Side-chain changes at the interface of a minibinder and a DUF3617 family protein

The target was a DUF3617 family protein from Pseudomonadota, or possibly one domain of it. Its site lay largely on β-strands bearing a mixture of hydrophobic, small polar and charged side chains, and extended onto loops. The binder was a 94-residue minibinder, and each design was compared with the baseline, meaning the best design up to that point. All structures and binding outcomes described here were predicted by computation, and none was measured.

Target sequence: MEAIMRTRIRLLTRLGFLSVLAVLGQGPASADELPSKGVTPYMTHFVFRPVQSLDIAGLGKAVLLEAVGTTENMKGEKMLDKMSARCNALSVDSGPKKYIDGACVLADADGDMIFSTFDTRDVDPAQPEFKCGTHIITGGTGKYKGITGREPFACNAMPNLAGAGGYTAMDIPHTTTWEIKPAS

Starting binder sequence: MKSKDIDMEGLEKEFKSPMAALLVLTLVLEELFGAEVEVELEADPKRKKLNVEMTVTSPKGLVITVNFSIGESKKDVRKVNRIRKRIFKKLDEE

Folding the sequences together gives this model.
């Protein structure tokens, strides 16, 4: 008898920006033009949690994960700095198969976005420090329209806290090679 | 937001799995279109597939429900991309 499990992903609606502090003396950021390509080391500071655990015959244990966090450019540059980060993923642990397959979105202060997928099975042998997997940049909006790239990453688990209610923190350094091609 | 403002068609063949394509689609629908997305997954181990029921509710109240199955095969990425195009068309026409 195969087990049948149901999992729901419920996502938040956008909220107005009204409670974001107009008080704050953040004048309009100068619209710095991004270069057309680069190699950017950046860190994502994530909090993640399991949303649902699945015990699926033939697949084994699977866990739906969600994560939210922020980004930090490791050279003090603007690219991939101070963005909001959100990921959804399926974590599979079925004996010989252990991997995480997921998708992420990053948003900057202008609301411009970068979308990616990631897979912990996709390890770049040329980047031996980044053995946790690779993101593939799938597209973007606004100043990121036309972006492509690859982001090998490492996984630095932070210490667990017993009272954290299933939330886990992780620092994820990336080395990201990216290119923005003009719209054609 | 119109779907033409998102350049995902040029990258659709870069998705490595149907699950990755589905998860990107949920993020795009929520973060760019402002939609509420519910995804129900049910295993079909005999066919080695996941049955997906996806309900998308636009900010204007349009409800789109799609049912489909995905396995681990990269061929099912094309199925997810067809579902995306159908949803985008309905949202653009709203």
């Amino acid at each position: 008898m195969e087990a049948i499990m149901r999992t729901r992903i419920r996502l938040l609606t956008r909220l107005g920006f009204l409670s974001v502090l107009a008080v704050l003396g953040q004048g309009p950021a100068s619209a710095d033009e991004l270069p057309s390509k680069g190699v950017t080391p950046y860190m994502t500071h994530f909090v993640f949690r399991p949303v649902q655990s699945l015990d699926i015959a033939g697949l084994g244990k699977a866990v739906l994960l969600e994560a939210v966090g922020t980004t930090e450019n490791m050279k003090g540059e603007k690219m991939l700095d101070k963005m909001s980060a959100r990921c959804n993923a399926l974590s599979v642990d079925s004996g010989p198969k252990k991997y995480i397959d997921g998708a992420c979105v990053l948003a900057d202060a202008d609301g411009d976005m970068i979308f990616s997928t990631f897979d912990t099975r996709d390890v770049d042998p040329a980047q031996p420090e980044f053995k946790c997997g690779t993101h593939i940049i799938t597209g973007g909006t606004g100043k990121y329209k036309g972006i492509t790239g690859r982001e090998p990453f490492a996984c630095n688990a932070m210490p667990n806290l017993a009272g954290a209610g299933g939330y886990t923190a992780m620092d994820i350094p990336h080395t990201t090679t990216w290119e923005i091609k003009p719209a054609s | 937001m119109k779907s033409k403002d998102i350049d995902m068609e040029g990258l659709e063949k870069e998705f490595k799995s149907p699950m990755a394509a589905l998860l990107v689609l949920t993020l795009v629908l929520e973060e760019l279109f402002g939609a509420e997305v519910e995804v129900e997954l049910e295993a079909d181990p005999k066919r080695k597939k996941l049955n997906v029921e996806m309900t998308v509710t636009s900010p204007k109240g349009l409800v789109i429900t799609v049912n489909f199955s995905i396995g681990e095969s990269k061929k099912d990425v094309r199925k997810v991309n067809r579902i995306r195009k159908r949803i985008f068309k309905k949202l653009d026409e709203e």

With L32W+K46Y, the binder was predicted to hold the target about as firmly as the starting design, which remained the baseline. Leu32, in the binder's second helix, had rested against target Met113, Phe115 and Thr141, whereas tryptophan kept only Thr141. Binder Tyr46, in a loop, merely grazed the target. New contacts from the binder's N-terminal loop to target Thr141 and Lys145 may have offset the lost packing.

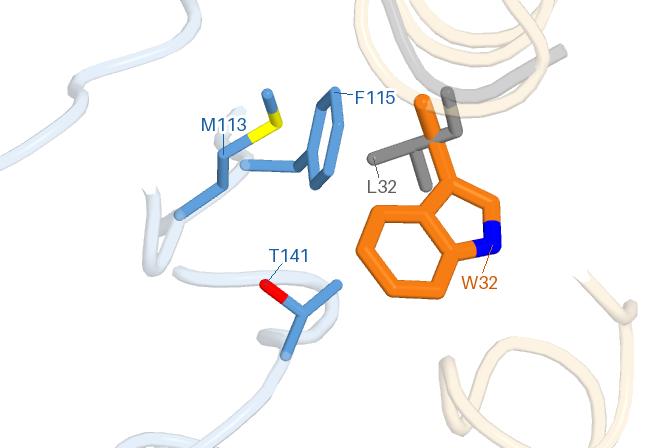
L32W is shown with the old side chain in gray, the new one in orange, and target Met113, Phe115 and Thr141 in blue. Each close-up shows one of several predicted models, with close polar atoms joined by dashes; the text follows the consensus of the predictions, so the two can differ.

The predicted outcome of L27G was a large loss of binding, and the change was discarded. Leu27, in the binder's second helix, had lain across target Arg86, Ala103, Cys104, Val105 and Phe115. The variant could not be placed reliably on the target, but glycine presumably both removed this packing and made the helix less stable.

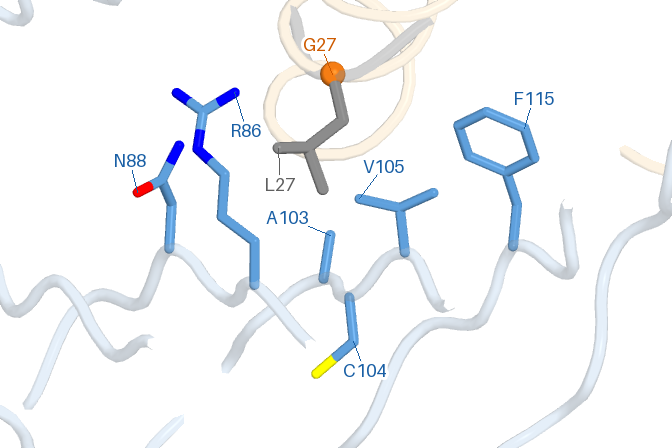
L27G is overlaid on the earlier design's pose, beside target Arg86, Ala103, Val105 and Phe115.

With D7S, predicted binding improved, and this design became the baseline. Asp7, in the binder's N-terminal loop, had made no lasting contact. Serine paired backbone to backbone with target Gly140, hydrogen-bonded through its side chain to the backbones of target Gly140 and Gly146, and leaned on target Lys145. The pose shifted, adding a backbone hydrogen bond between binder Gly10 and target Thr138 while binder Phe15 and Leu32 lost some packing. A small, neutral hydroxyl probably suited this stretch of backbone better than a carboxylate.

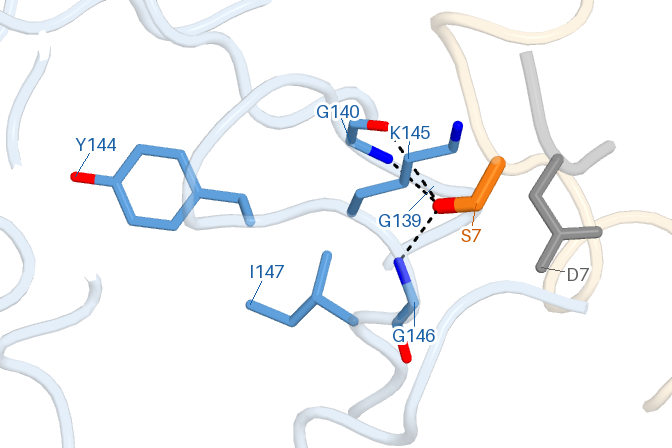
D7S is shown with target Gly140, Lys145 and Gly146.

E14Q+E30D gave a much looser predicted binder than the baseline and was not kept. Glu14, in the binder's first helix, had packed against target Ile136 and formed a salt bridge with target Arg150, whereas glutamine only brushed Ile136. In the second helix, binder Asp30 preserved the glutamate's bridge to target Arg86. The lost charge pair was thus the likelier cause, although neither change was tested alone.

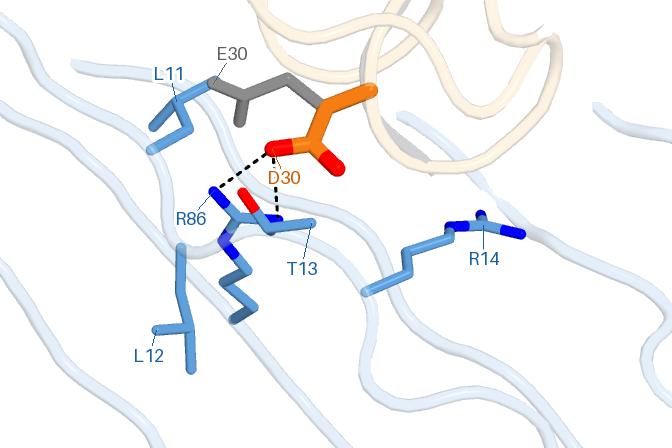
E30D is shown with target Leu11, Arg14 and Arg86.

For A43M, binding was expected to stay level with the baseline, which was retained. This residue in the binder's first strand exchanged contact with target Ala57 for target Ile56, while binder Leu50 lost its own contact with Ile56. The longer side chain seemed to redistribute hydrophobic packing without adding to it.

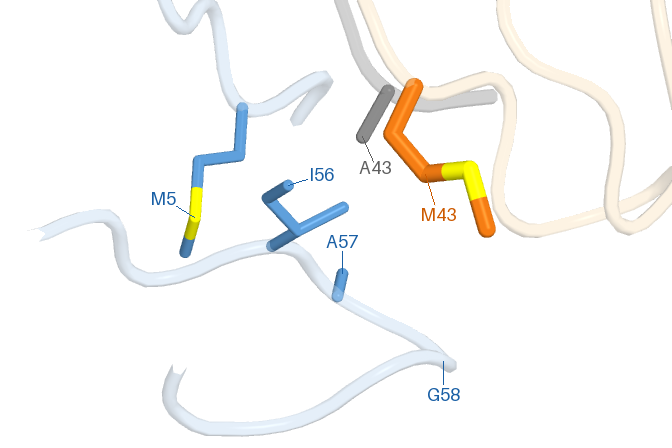
A43M is shown with target Ile56 and Ala57.

With V24P+E38M, the modelled binder held the target far less firmly, and both changes were dropped. In the binder's second helix, proline kept valine's contacts with target Ala103 and Thr117 but lost Phe115. In its first strand, methionine gave up the glutamate's salt bridge to target Arg10, and the pose shifted. Proline lacks an amide hydrogen and may have distorted the helix, but the two effects could not be separated.

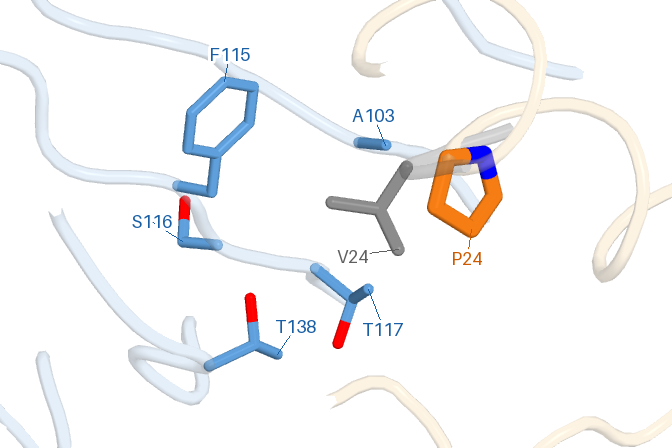
V24P is shown with target Ala103, Phe115 and Thr117.

The computed outcome of I6L+L23F was no real change in binding, so the baseline stood. Leu6, in the binder's N-terminal loop, kept target Phe115 and Thr141 and added Gly140. Phe23, in its second helix, kept target Asn88, Ala89 and Gly102 and reached Leu64 and Leu90. These gains may have been cancelled elsewhere, since binder Val24 lost packing and binder Glu38 lost its bridge to target Arg10.

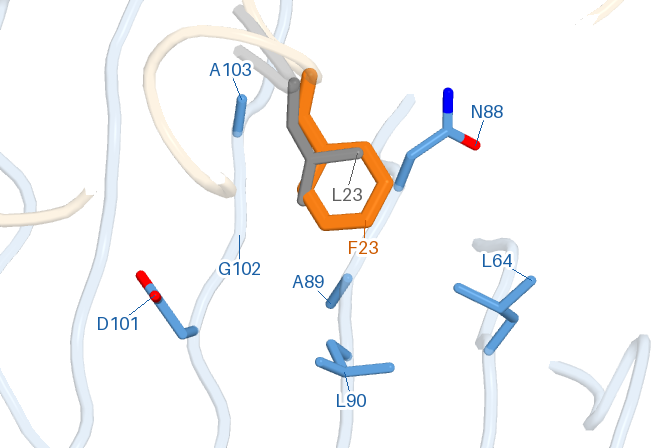
L23F is shown with target Leu64, Asn88, Ala89, Leu90 and Gly102.

With D5E+A20K, predicted binding weakened sharply, and the design was set aside. Binder loop residue 5 only skimmed the target as either acid. Ala20, in the binder's second helix, had sat against target Thr117. Lysine kept that contact and formed salt bridges with target Asp101 and Asp119, but also approached the positively charged target Arg121, while the binder's first strand lost packing. Repulsion or bulk may have outweighed the new bridges, though the lysine was not tested alone.

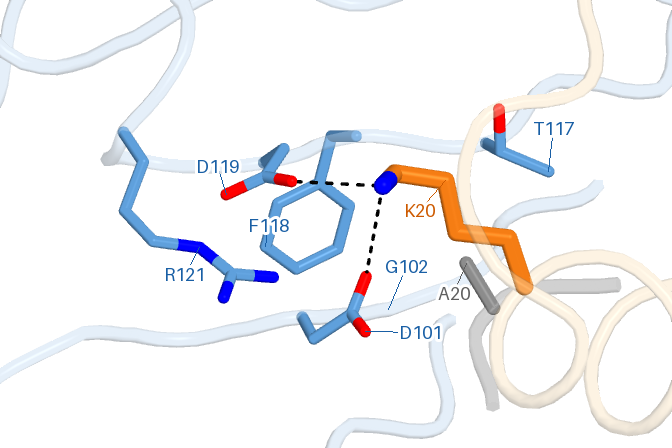
A20K is shown with target Asp101, Thr117, Asp119 and Arg121.

L32A produced a tighter predicted binder than the baseline and was carried forward. By this stage Leu32, in the binder's second helix, packed only against target Thr141, and alanine instead made glancing contact with target Met113 and Phe115. The contacts did not explain the gain. Simple relief of crowding was also uncertain, because tryptophan had been tolerated here, albeit alongside another change in the starting design.

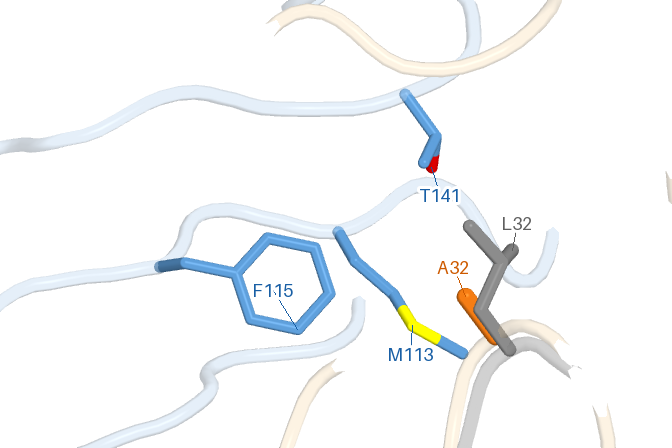
L32A is shown with target Met113, Phe115 and Thr141.

For L27Y+E31V, binding was expected to fall far below the baseline, and neither change was adopted. Both lay in the binder's second helix. Tyrosine retained leucine's contacts and added hydrogen bonds to target Asn88, while valine lay against target Met113 and Phe115 but forfeited the glutamate's salt bridge to target Arg86. The missing charge, the bulkier ring or both could have been responsible.

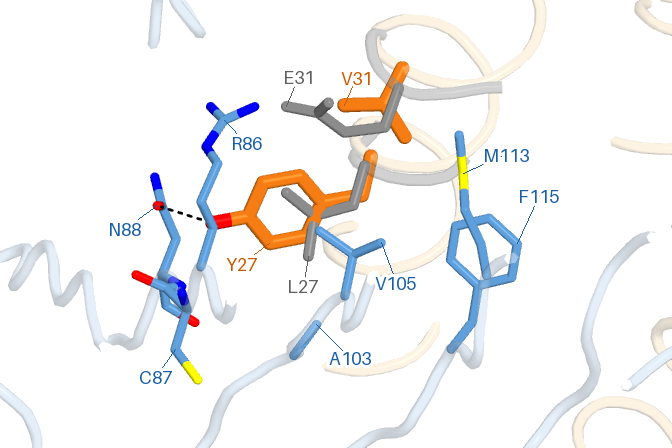
L27Y+E31V is shown with target Arg86, Asn88, Val105, Met113 and Phe115.

With V24N, the binder was predicted to hold the target about as firmly, leaving the baseline unchanged. In the binder's second helix, asparagine lost valine's contact with target Ala103, stayed against Thr117 and hydrogen-bonded to Thr138. The pose shifted, bringing binder Phe15 onto these target threonines and breaking the bridge from binder Glu14 to target Arg150. The nearby hydroxyls probably helped accommodate a polar side chain.

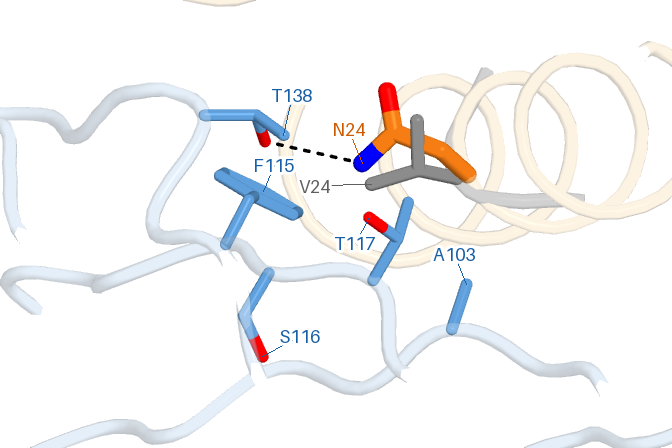
V24N is shown with target Ala103, Thr117 and Thr138.

The predicted outcome of K16W+E31W was a large loss of binding, and the pair was rejected. At binder loop position 16, tryptophan touched the same target residues as lysine: Thr117, Ile136 and Thr138. Trp31, in the binder's second helix, kept target Val105 but lost Met113 and the bridge to Arg86, and binder Leu27 and Glu30 also parted from that arginine. This again suggested a role for binder Glu31, without isolating it.

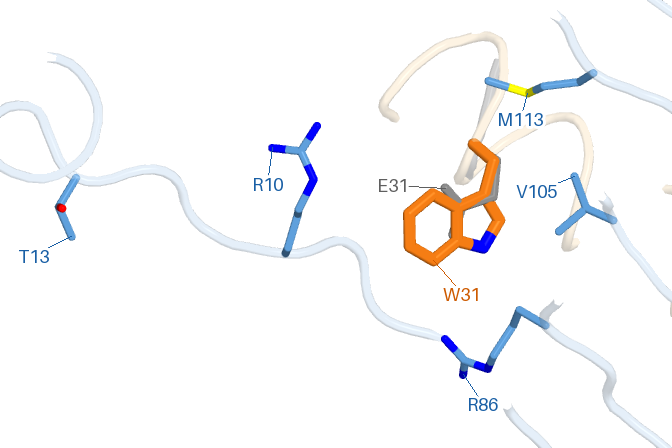
E31W is shown with target Arg86, Val105 and Met113.

With V24L+L41A, computed binding held steady, and the baseline was kept. In the binder's second helix, leucine added target Phe115 and Thr138 to valine's contacts. In its first strand, alanine lost both the packing against target Ile9 and the backbone hydrogen bond to target Thr7. A gain may have balanced a loss, or both changes may have mattered little.

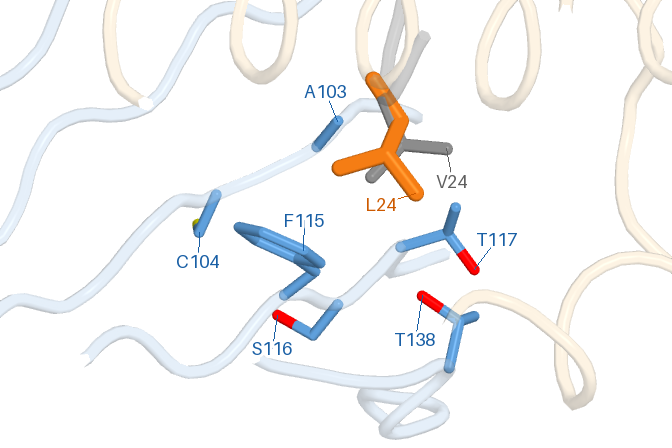
V24L is shown with target Ala103, Phe115, Thr117 and Thr138.

M1D+M8E yielded a far looser predicted binder than the baseline and was discarded. In the binder's N-terminal loop, Met1 had lightly touched target Thr141, and Met8 had brushed target Thr138 and Gly139. Neither acid made a stable contact, and binder Ser7 lost its hydrogen bonds to target Gly140 and Gly146. The added charges may therefore have acted indirectly, by unseating the loop.

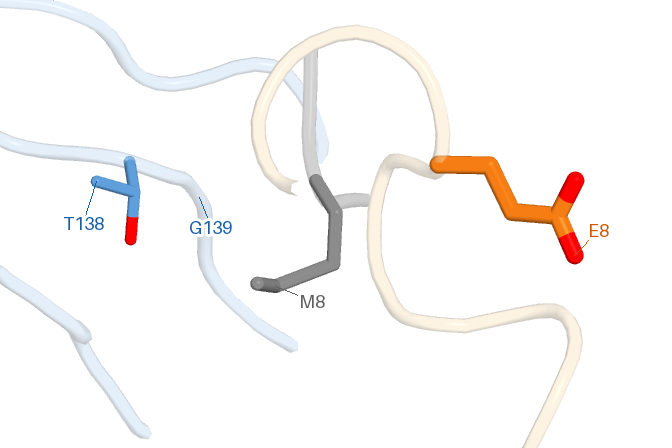
M8E is shown with target Thr138 and Gly139.

For K4E+F15T, binding was expected to increase, and this design became the baseline. Binder loop residue 4 kept its hydrogen bond to target Lys145, made through the backbone. Binder Phe15, in the loop between the helices, had lacked a steady contact, whereas threonine packed against and hydrogen-bonded to target Thr117. That pairing plausibly helped, but so might the reversal of charge near the target lysine, and neither change could be credited alone.

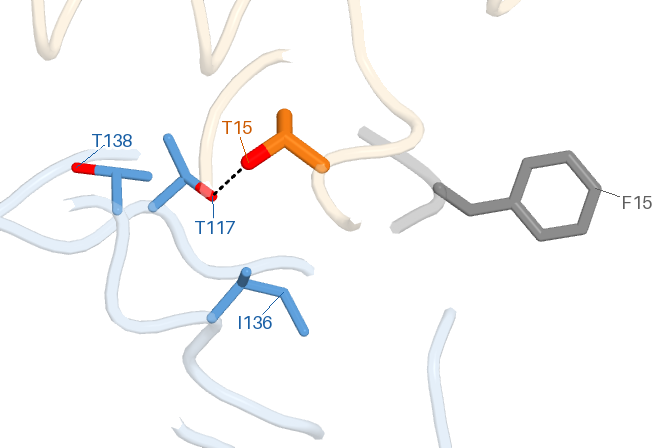
F15T is shown with target Thr117, Ile136 and Thr138.

With E40R, the modelled binder held the target about as firmly, and the change was not retained. Glu40, in the binder's first strand, had formed a salt bridge with target Arg6 and lain against target Arg8. Arginine made no persistent contact, and binder Glu38 also lost its bridge to target Arg10. These charge pairs with the target's N-terminal segment apparently contributed little.

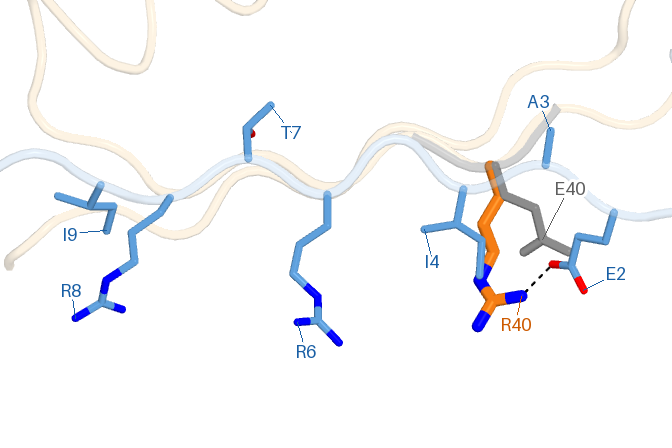
E40R is shown with target Arg6, Thr7 and Arg8.

The predicted outcome of V39M was no real change in binding, and the baseline stayed in place. Val39, in the binder's first strand, had scarcely reached target Ile9, whereas methionine formed a backbone hydrogen bond with it. Binder Leu27 meanwhile lost contact with target Val105. The new bond did not involve the side chain and probably reflected a small adjustment of the strand.

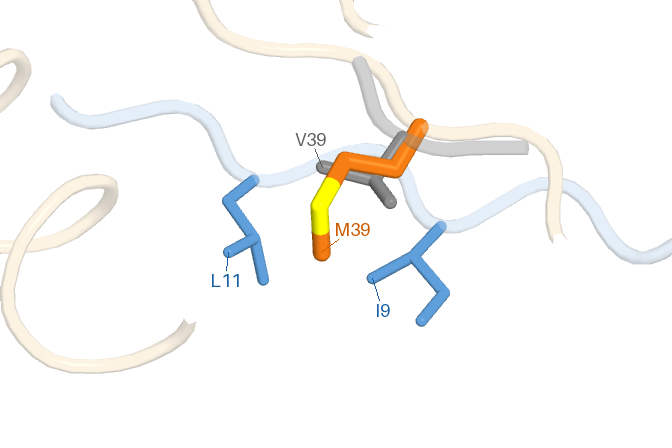
V39M is shown with target Ile9 and Leu11.

The best design overall carried K4E+D7S+F15T+L32A. It was predicted to bind far better than the starting design, and its interface was modelled with confidence.

Final binder sequence: MKSEDISMEGLEKETKSPMAALLVLTLVLEEAFGAEVEVELEADPKRKKLNVEMTVTSPKGLVITVNFSIGESKKDVRKVNRIRKRIFKKLDEE

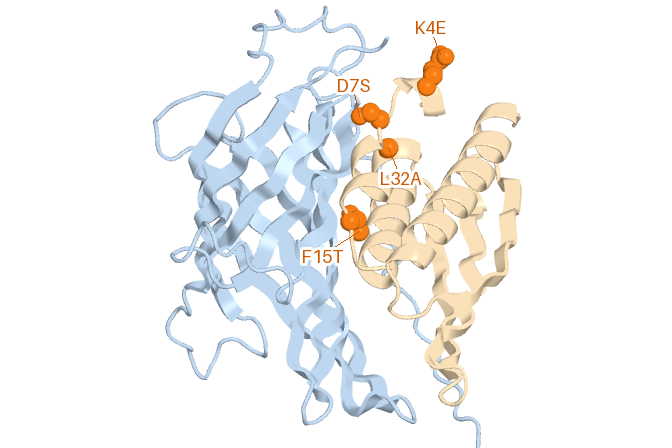
The final complex is shown with the target in pale blue, the binder in pale orange, and the side chains that differ from the start as orange spheres.

Taken together, the predictions favored a binder that laid its second helix across the target's strands. Binder position 27 was best served by leucine, against target Ala103, Cys104 and Val105, with glutamates at binder positions 30 and 31 facing target Arg86. Alanine suited binder positions 20 and 32, while position 24 accepted valine, asparagine or, in a paired change, leucine. Outside that helix, the predictions favored a small hydroxyl side chain at binder position 7, bonded to the backbone of target Gly140 and Gly146, and binder Glu14 opposite target Arg150. Binder Glu4 and Thr15, near target Lys145 and Thr117 respectively, were favored as a pair.

The clearest thing to avoid in the binder was glycine at position 27. On the less direct evidence of paired changes, the predictions also disfavored proline at 24, lysine at 20, tyrosine at 27, loss of the acid at 14 or 31, and added acids at 1 and 8. Changes confined to the binder's first strand made little predicted difference, and extra contacts from larger side chains brought no predicted gain. The predictions instead favored keeping the helix packed, its acids paired with target Arg86, and the binder's N-terminal loop hydrogen-bonded to the target's backbone.